Mutating a nanobody against a DUF2171 domain-containing protein

The target was a DUF2171 domain-containing protein, or one domain of it: MEEKIDRNDVIKKEARGLDDYDLGEVQEVDDKYVITKKGVVDKDRFYIPREKAIRFDEDKLWFDVSKDEAKAYKRD

The starting nanobody, numbered sequentially along its chain, was: QLQLVESGGGLVQAGGSMRLSCAASRNIRNFLVGWHRQAPGKQRELVAKILLSLPDEADSVKGRFTISRDNTKNTVYLQMNSLKVEDTAVYYCAATSPRGLRTYWGQGTQVTVSS

Predicted starting complex, target first:
């Protein structure tokens, strides 16, 4: 199956922004966003544009997203 | 060291489809891999990139081009549909290491779209 994309590569990975800012854990990926969840109970969801993902290192997905930009991607 | 070899280019009629392959000499699962193109007299431009299972295609080709990968073959693909004459270029594969310190380039493959 040479054409299939295995989205499990990113599900449950820690997400980090610039300056090691905690964006939570990847829950879903759709055609535009990487969707993360931060917090234990009722928590921030971040809808991060997929193009912002810049590297995978230390078993974490790193995004070119500052703390201030993260506020703009936050949804319930 | 990492070697990248592009293949799949050639001549195609406008409206047609073509699939490019970028074969890596070793595992590039954690690399940021991109397809770039350069038409004569123009600057090289990013066409699409992929990190793990996260593809992203440039606006100029979105909906027509799709980047994908097969980690069992250390290969990244560019599916090009609805080709236009302006897509004519040399297409290059590039892979950037996980820490972003080094980018490896292939030698390129020519894509020529005729009307």
């Amino acid at each position: 199956m040479e054409e299939k994309i295995d989205r499990n590569d990113v599900i449950k990975k820690e997400a980090r922004g610039l300056d090691d800012y905690d964006l939570g854990e990847v829950q879903e990926v759709d055609d535009k966003y990487v969707i993360t969840k931060k917090g234990v109970v009722d928590k921030d969801r971040f809808y991060i544009p997929r193009e912002k993902a810049i590297r995978f290192d230390e078993d974490k997905l790193w995004f070119d997203v500052s703390k201030d930009e993260a506020k703009a991607y936050k949804r319930d | 060291q990492l070697q990248l070899v592009e293949s799949g280019g050639g001549l195609v009629q406008a409206g047609g489809s073509m699939r490019l392959s970028c074969a890596a000499s070793r595992n590039i699962r954690n690399f940021l891999v991109g397809w770039h193109r350069q038409a004569p007299g123009k600057q090289r431009e990013l066409v699409a990139k992929i990190l793990l299972s996260l593809p992203d295609e440039a606006d100029s080709v979105k909906g027509r081009f799709t980047i994908s990968r097969d980690n069992t073959k250390n290969t990244v693909y560019l599916q090009m549909n609805s080709l236009k004459v302006e897509d004519t270029a040399v297409y290059y594969c590039a892979a950037t290491s996980p820490r972003g310190l080094r980018t490896y380039w292939g030698q390129g493959t020519q894509v020529t779209v005729s009307s």

Every structure and outcome here was computed, by evaluating the interface of a predicted complex, and none was measured.

The first design carried S53L in CDR2 and ranked far worse than the starting nanobody, which remained the template for further mutations. The binder's Ser53 had hydrogen-bonded to the backbone of target Asp6. Leucine has no hydroxyl for such a bond and needs more room, and either could explain why the mutant could not be placed reliably on the target.

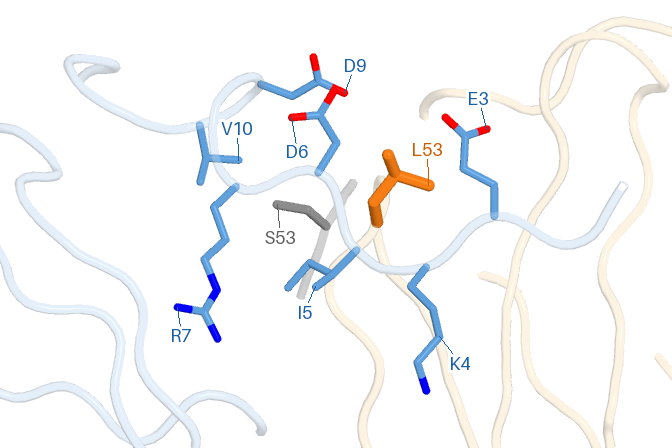
S53L near target Ile5, Asp6, Arg7 and Asp9, with the old side chain in gray, the new one in orange and the target's residues in blue. These views use one predicted model apiece and draw its polar contacts as dashes; the discussion ignores those that don't recur across predictions.

L32G, in CDR1, was predicted to diminish binding greatly. The binder's Leu32 had only grazed target Ile54, yet with glycine no dependable complex emerged. So small a contact hardly explained the loss, and the leucine may also have supported the shape of the binder's own loops.

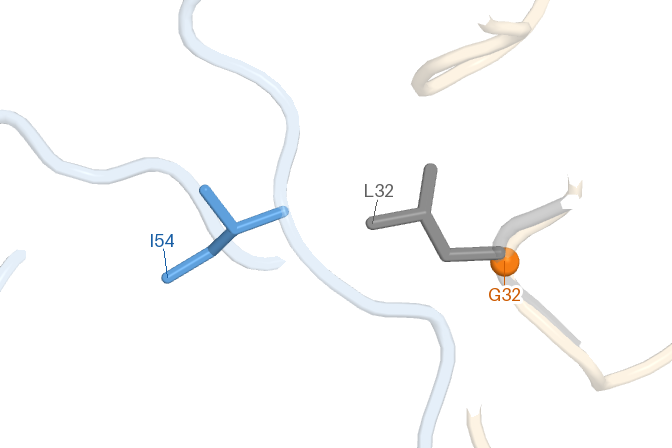
L32G laid onto the earlier design's pose, beside target Ile54.

With L32I, the design ranked worse. Isoleucine kept the size and hydrophobicity of the leucine beside target Ile54, but the binder's placement was again uncertain. Since isoleucine branches closer to the backbone, side-chain shape probably mattered as well as bulk, and Leu32 stayed in the template.

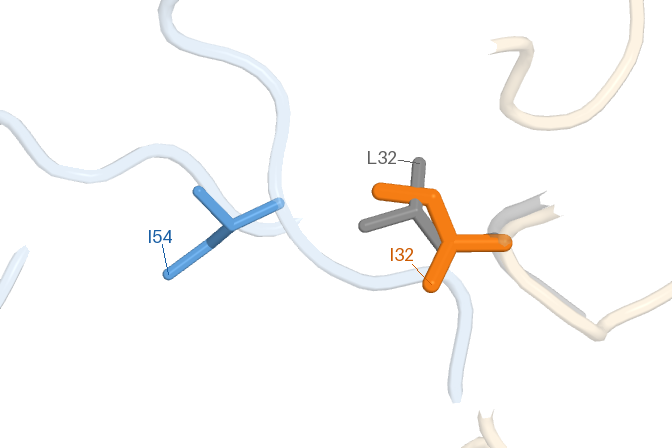
L32I beside target Ile54.

R99S, in CDR3, was predicted to boost binding, and this design became the template. Arginine and serine both lay at the fringe of target Arg55 and Asp57, so the contacts did not explain the gain. Removing a long, positively charged side chain from the vicinity of target Arg55 may have helped.

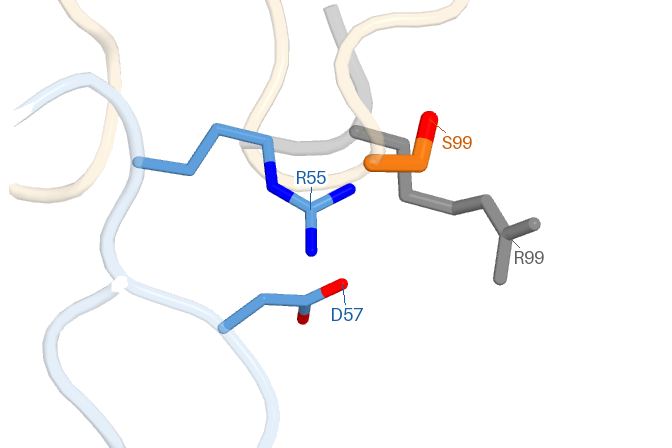
R99S near target Arg55 and Asp57.

The CDR1 mutation N30P made the modelled interaction weaker and was dropped. The binder's Asn30 had rested against target Phe56, whereas proline scarcely reached it. Proline also restricts the backbone and lacks an amide hydrogen, so it may have fitted this stretch of the loop less well.

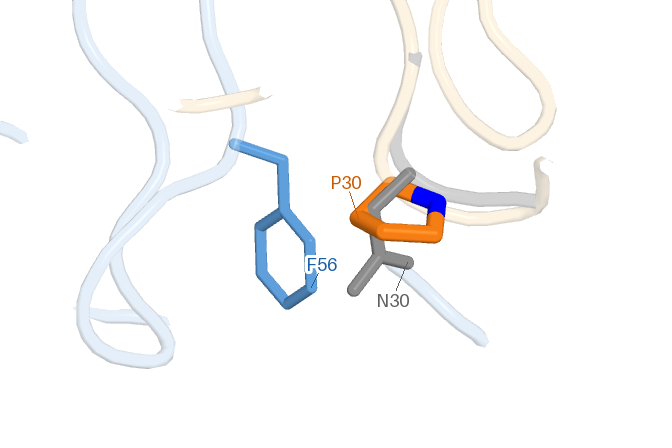
N30P beside target Phe56.

With S99G, predicted affinity decreased, and the template kept its serine. Glycine skimmed target Arg55 and Asp57 much as serine had, leaving no explanation in the contacts. Shrinking the residue was evidently not enough in itself, and glycine may have made CDR3 too flexible.

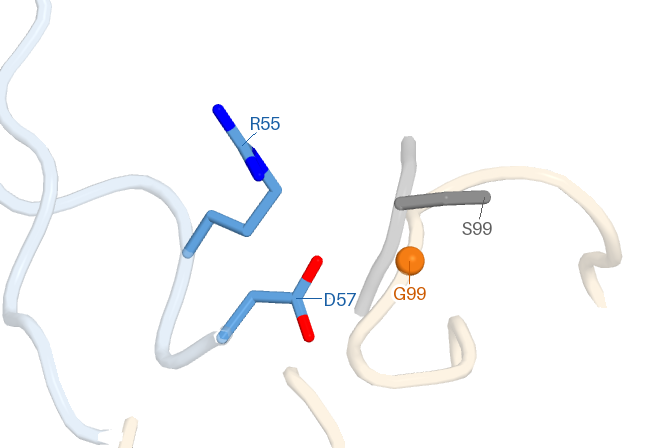
S99G near target Arg55 and Asp57.

The N30E design ranked worse and was set aside. Glutamate lay against target Phe56 just as asparagine had, so no lost contact accounted for the result. A negative charge may have been a poorer neighbour for the aromatic ring than a neutral amide.

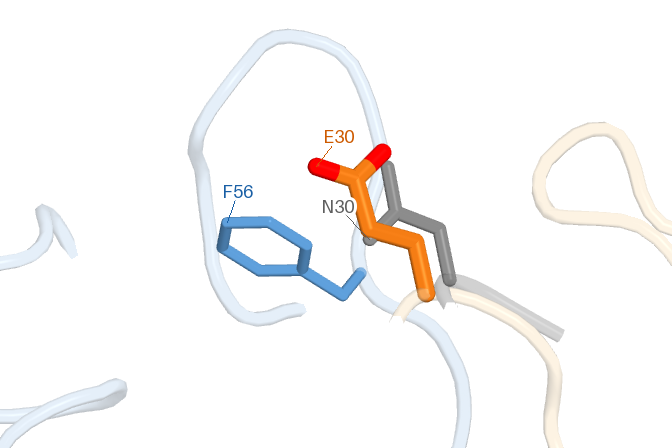
N30E beside target Phe56.

D56F, in CDR2, made the modelled interaction stronger and joined R99S in the template. The binder's Asp56 had pressed against target Glu51, bringing negative charges close together. Phenylalanine kept the contact without the charge, which probably relieved a repulsion. The binder's Leu32 also settled against target Ile54, so part of the gain may have arisen there.

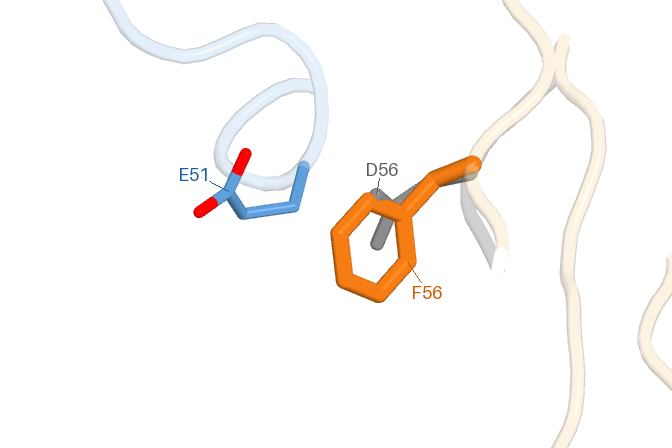
D56F beside target Glu51.

The design with S53K was predicted to bind more weakly and was not kept. In the current template, the binder's Ser53 lay against target Ile5 and hydrogen-bonded to target Asp9 through both backbone and side chain. Lysine instead formed a salt bridge with target Asp6 and a hydrogen bond to the backbone of target Arg7. Meanwhile, binder Asn30 lost its packing with target Phe56, and binder Leu52 with target Val10. The new charge pair apparently did not make up for the disturbed fit.

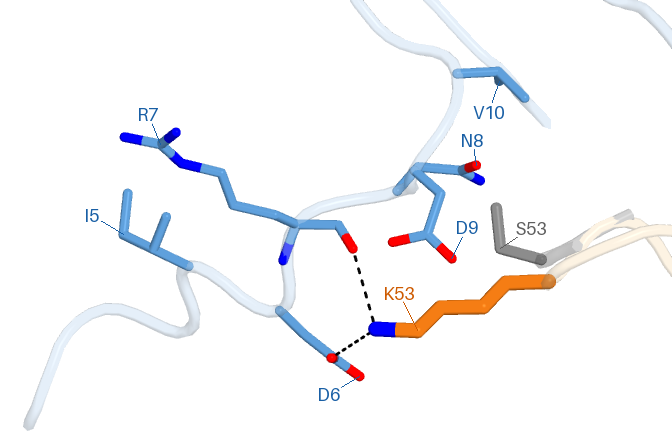
S53K among target Ile5, Asp6, Arg7, Asp9 and Val10.

K49Q, also in CDR2, decreased predicted affinity, so the lysine stayed. The binder's Lys49 had leaned on target Glu51 and hydrogen-bonded to its backbone, while glutamine made only glancing contact. Lysine's longer reach and positive charge probably suited both the backbone carbonyl and the acidic side chain.

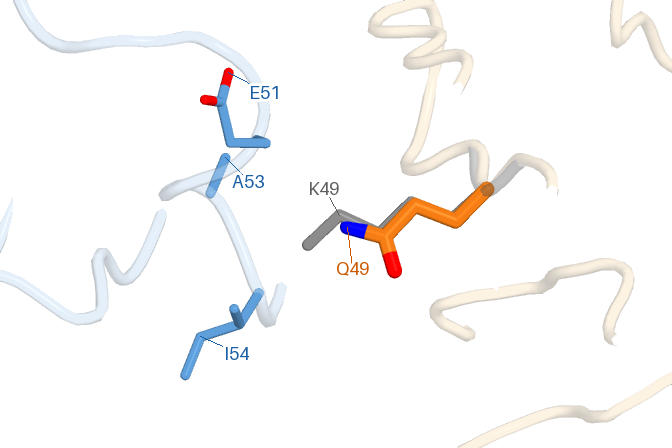
K49Q near target Glu51, Ala53 and Ile54.

With P98K in CDR3, the modelled interaction got much weaker, and the template was unchanged. The binder's Pro98 had sat against target Asp57 while its backbone accepted a hydrogen bond from target Arg55. Lysine kept the packing but lost that bond, and binder Leu52 came away from target Asp9. The rigid proline probably held the backbone in position, and lysine's charge may also have been unwelcome near the arginine.

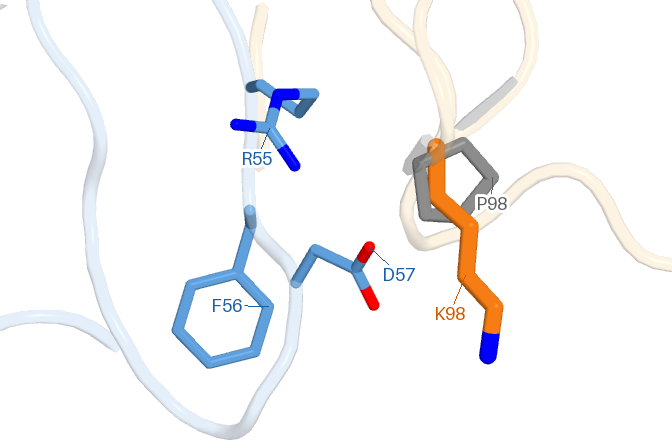
P98K near target Arg55, Phe56 and Asp57.

L52W, in CDR2, ranked far worse and was discarded. The binder's Leu52 had nestled against target Asp9, Val10 and Phe56. With tryptophan the nanobody docked differently, and the new ring met target Val29, Val34, Arg50 and Ala53. The shift suggested that the original site could not hold so large a side chain.

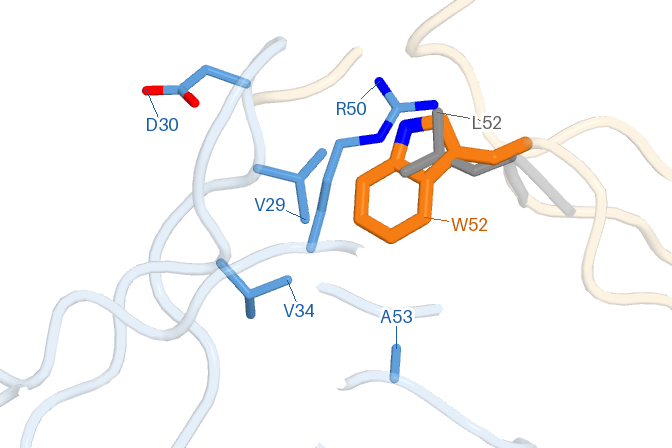
L52W with the old binder laid onto the new pose, near target Val29, Val34, Arg50 and Ala53.

The neighbouring mutation L51W was predicted to diminish binding sharply, and the leucine was retained. The binder's Leu51 had fitted among target Ala53, Ile54, Arg55 and Leu61, but tryptophan gave no trustworthy arrangement of the complex. Leucine probably already filled this largely hydrophobic space, leaving little room for a broad, rigid ring.

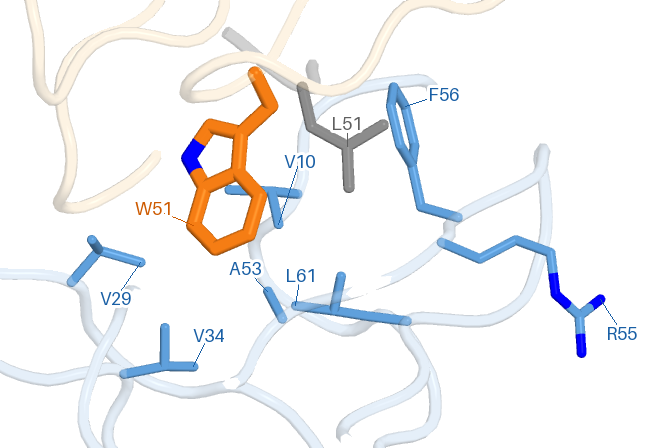
L51W near target Ala53, Arg55, Phe56 and Leu61.

T96I, in CDR3, left predicted affinity essentially unchanged and was not carried forward. Neither threonine nor isoleucine made a consistent contact with the target, so the added hydrophobic surface presumably had nothing there to cover.

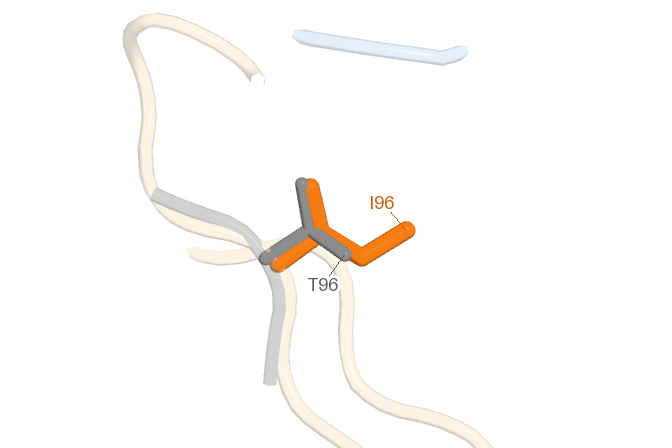
T96I, with no target residue close enough to be drawn.

The S53H design was predicted to bind much more weakly, and the template kept its serine. Histidine touched target Ile5 and Asp6 and hydrogen-bonded to the backbone of that isoleucine, but gave up serine's bonds to target Asp9. The binder's Asn30, Leu52 and Leu54 also lost their packing with target Phe56, Val10 and Val34, respectively. Together with the leucine and lysine results, this suggested that larger residues here kept the nanobody from seating closely.

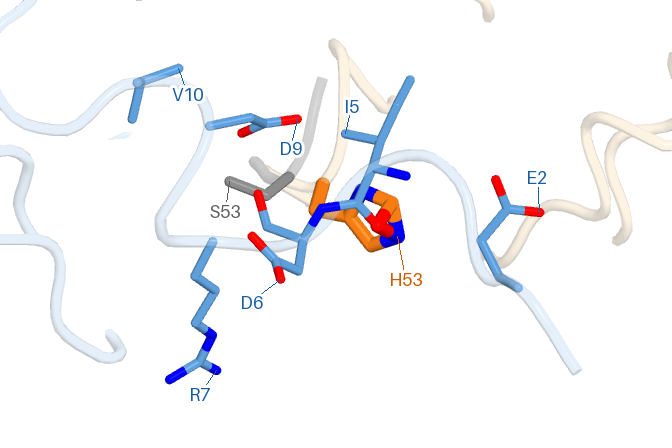
S53H among target Ile5, Asp6, Arg7, Asp9 and Val10.

With P55A in CDR2, predicted affinity increased, and the mutation was kept. The binder's Pro55 had rested on target Arg50 and hydrogen-bonded to it through the backbone. Alanine preserved the bond but gave up the packing, so the contacts did not account for the gain. Freed from the proline ring, the loop may have settled with less strain.

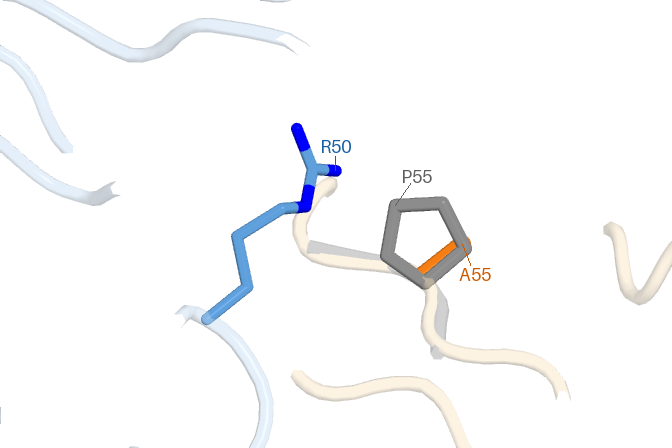
P55A beside target Arg50.

The best design overall combined P55A/D56F/R99S, ranked far better than the starting nanobody and had a confidently predicted interface. Its sequence was: QLQLVESGGGLVQAGGSMRLSCAASRNIRNFLVGWHRQAPGKQRELVAKILLSLAFEADSVKGRFTISRDNTKNTVYLQMNSLKVEDTAVYYCAATSPSGLRTYWGQGTQVTVSS

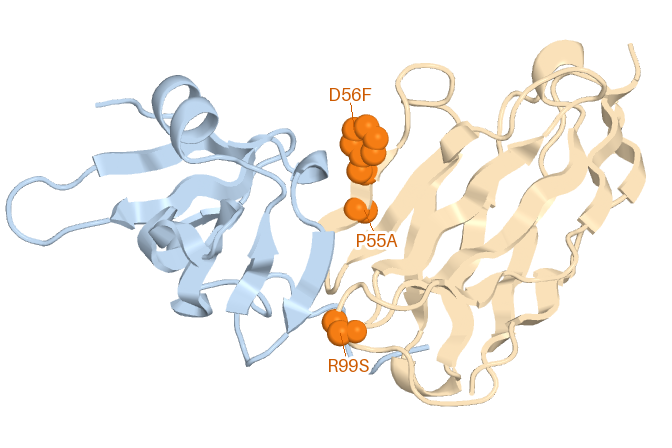
The whole final complex, with the target in pale blue, the binder in pale orange and the side chains changed by P55A/D56F/R99S as orange spheres.

The predictions favored an interface carried by CDR2, with leucines covering the target's hydrophobic surface. Binder Leu51 met target Ala53 through Phe56 and Leu61, binder Leu52 met target Asp9, Val10 and Phe56, and binder Leu54, which was never mutated, met target Val10, Val29, Val34 and Leu61. Around this core, the preferred polar anchors were the binder's small Ser53, bonded to target Asp9, and its long Lys49, reaching the backbone of target Glu51. The binder's backbone supplied further bonds, from Ala55 to target Arg50 and from the rigid Pro98 to target Arg55.

At the edges, the predictions favored the binder's Asn30 against target Phe56 and its Leu32 against target Ile54, along with an uncharged phenylalanine at binder position 56, facing target Glu51, and serine over arginine or glycine at 99. In the binder, they argued against tryptophan at 51 or 52, larger residues at 53, glutamine at 49, lysine at 98, glycine or isoleucine at 32, proline at 30 or 55, and acidic side chains at 30 or 56.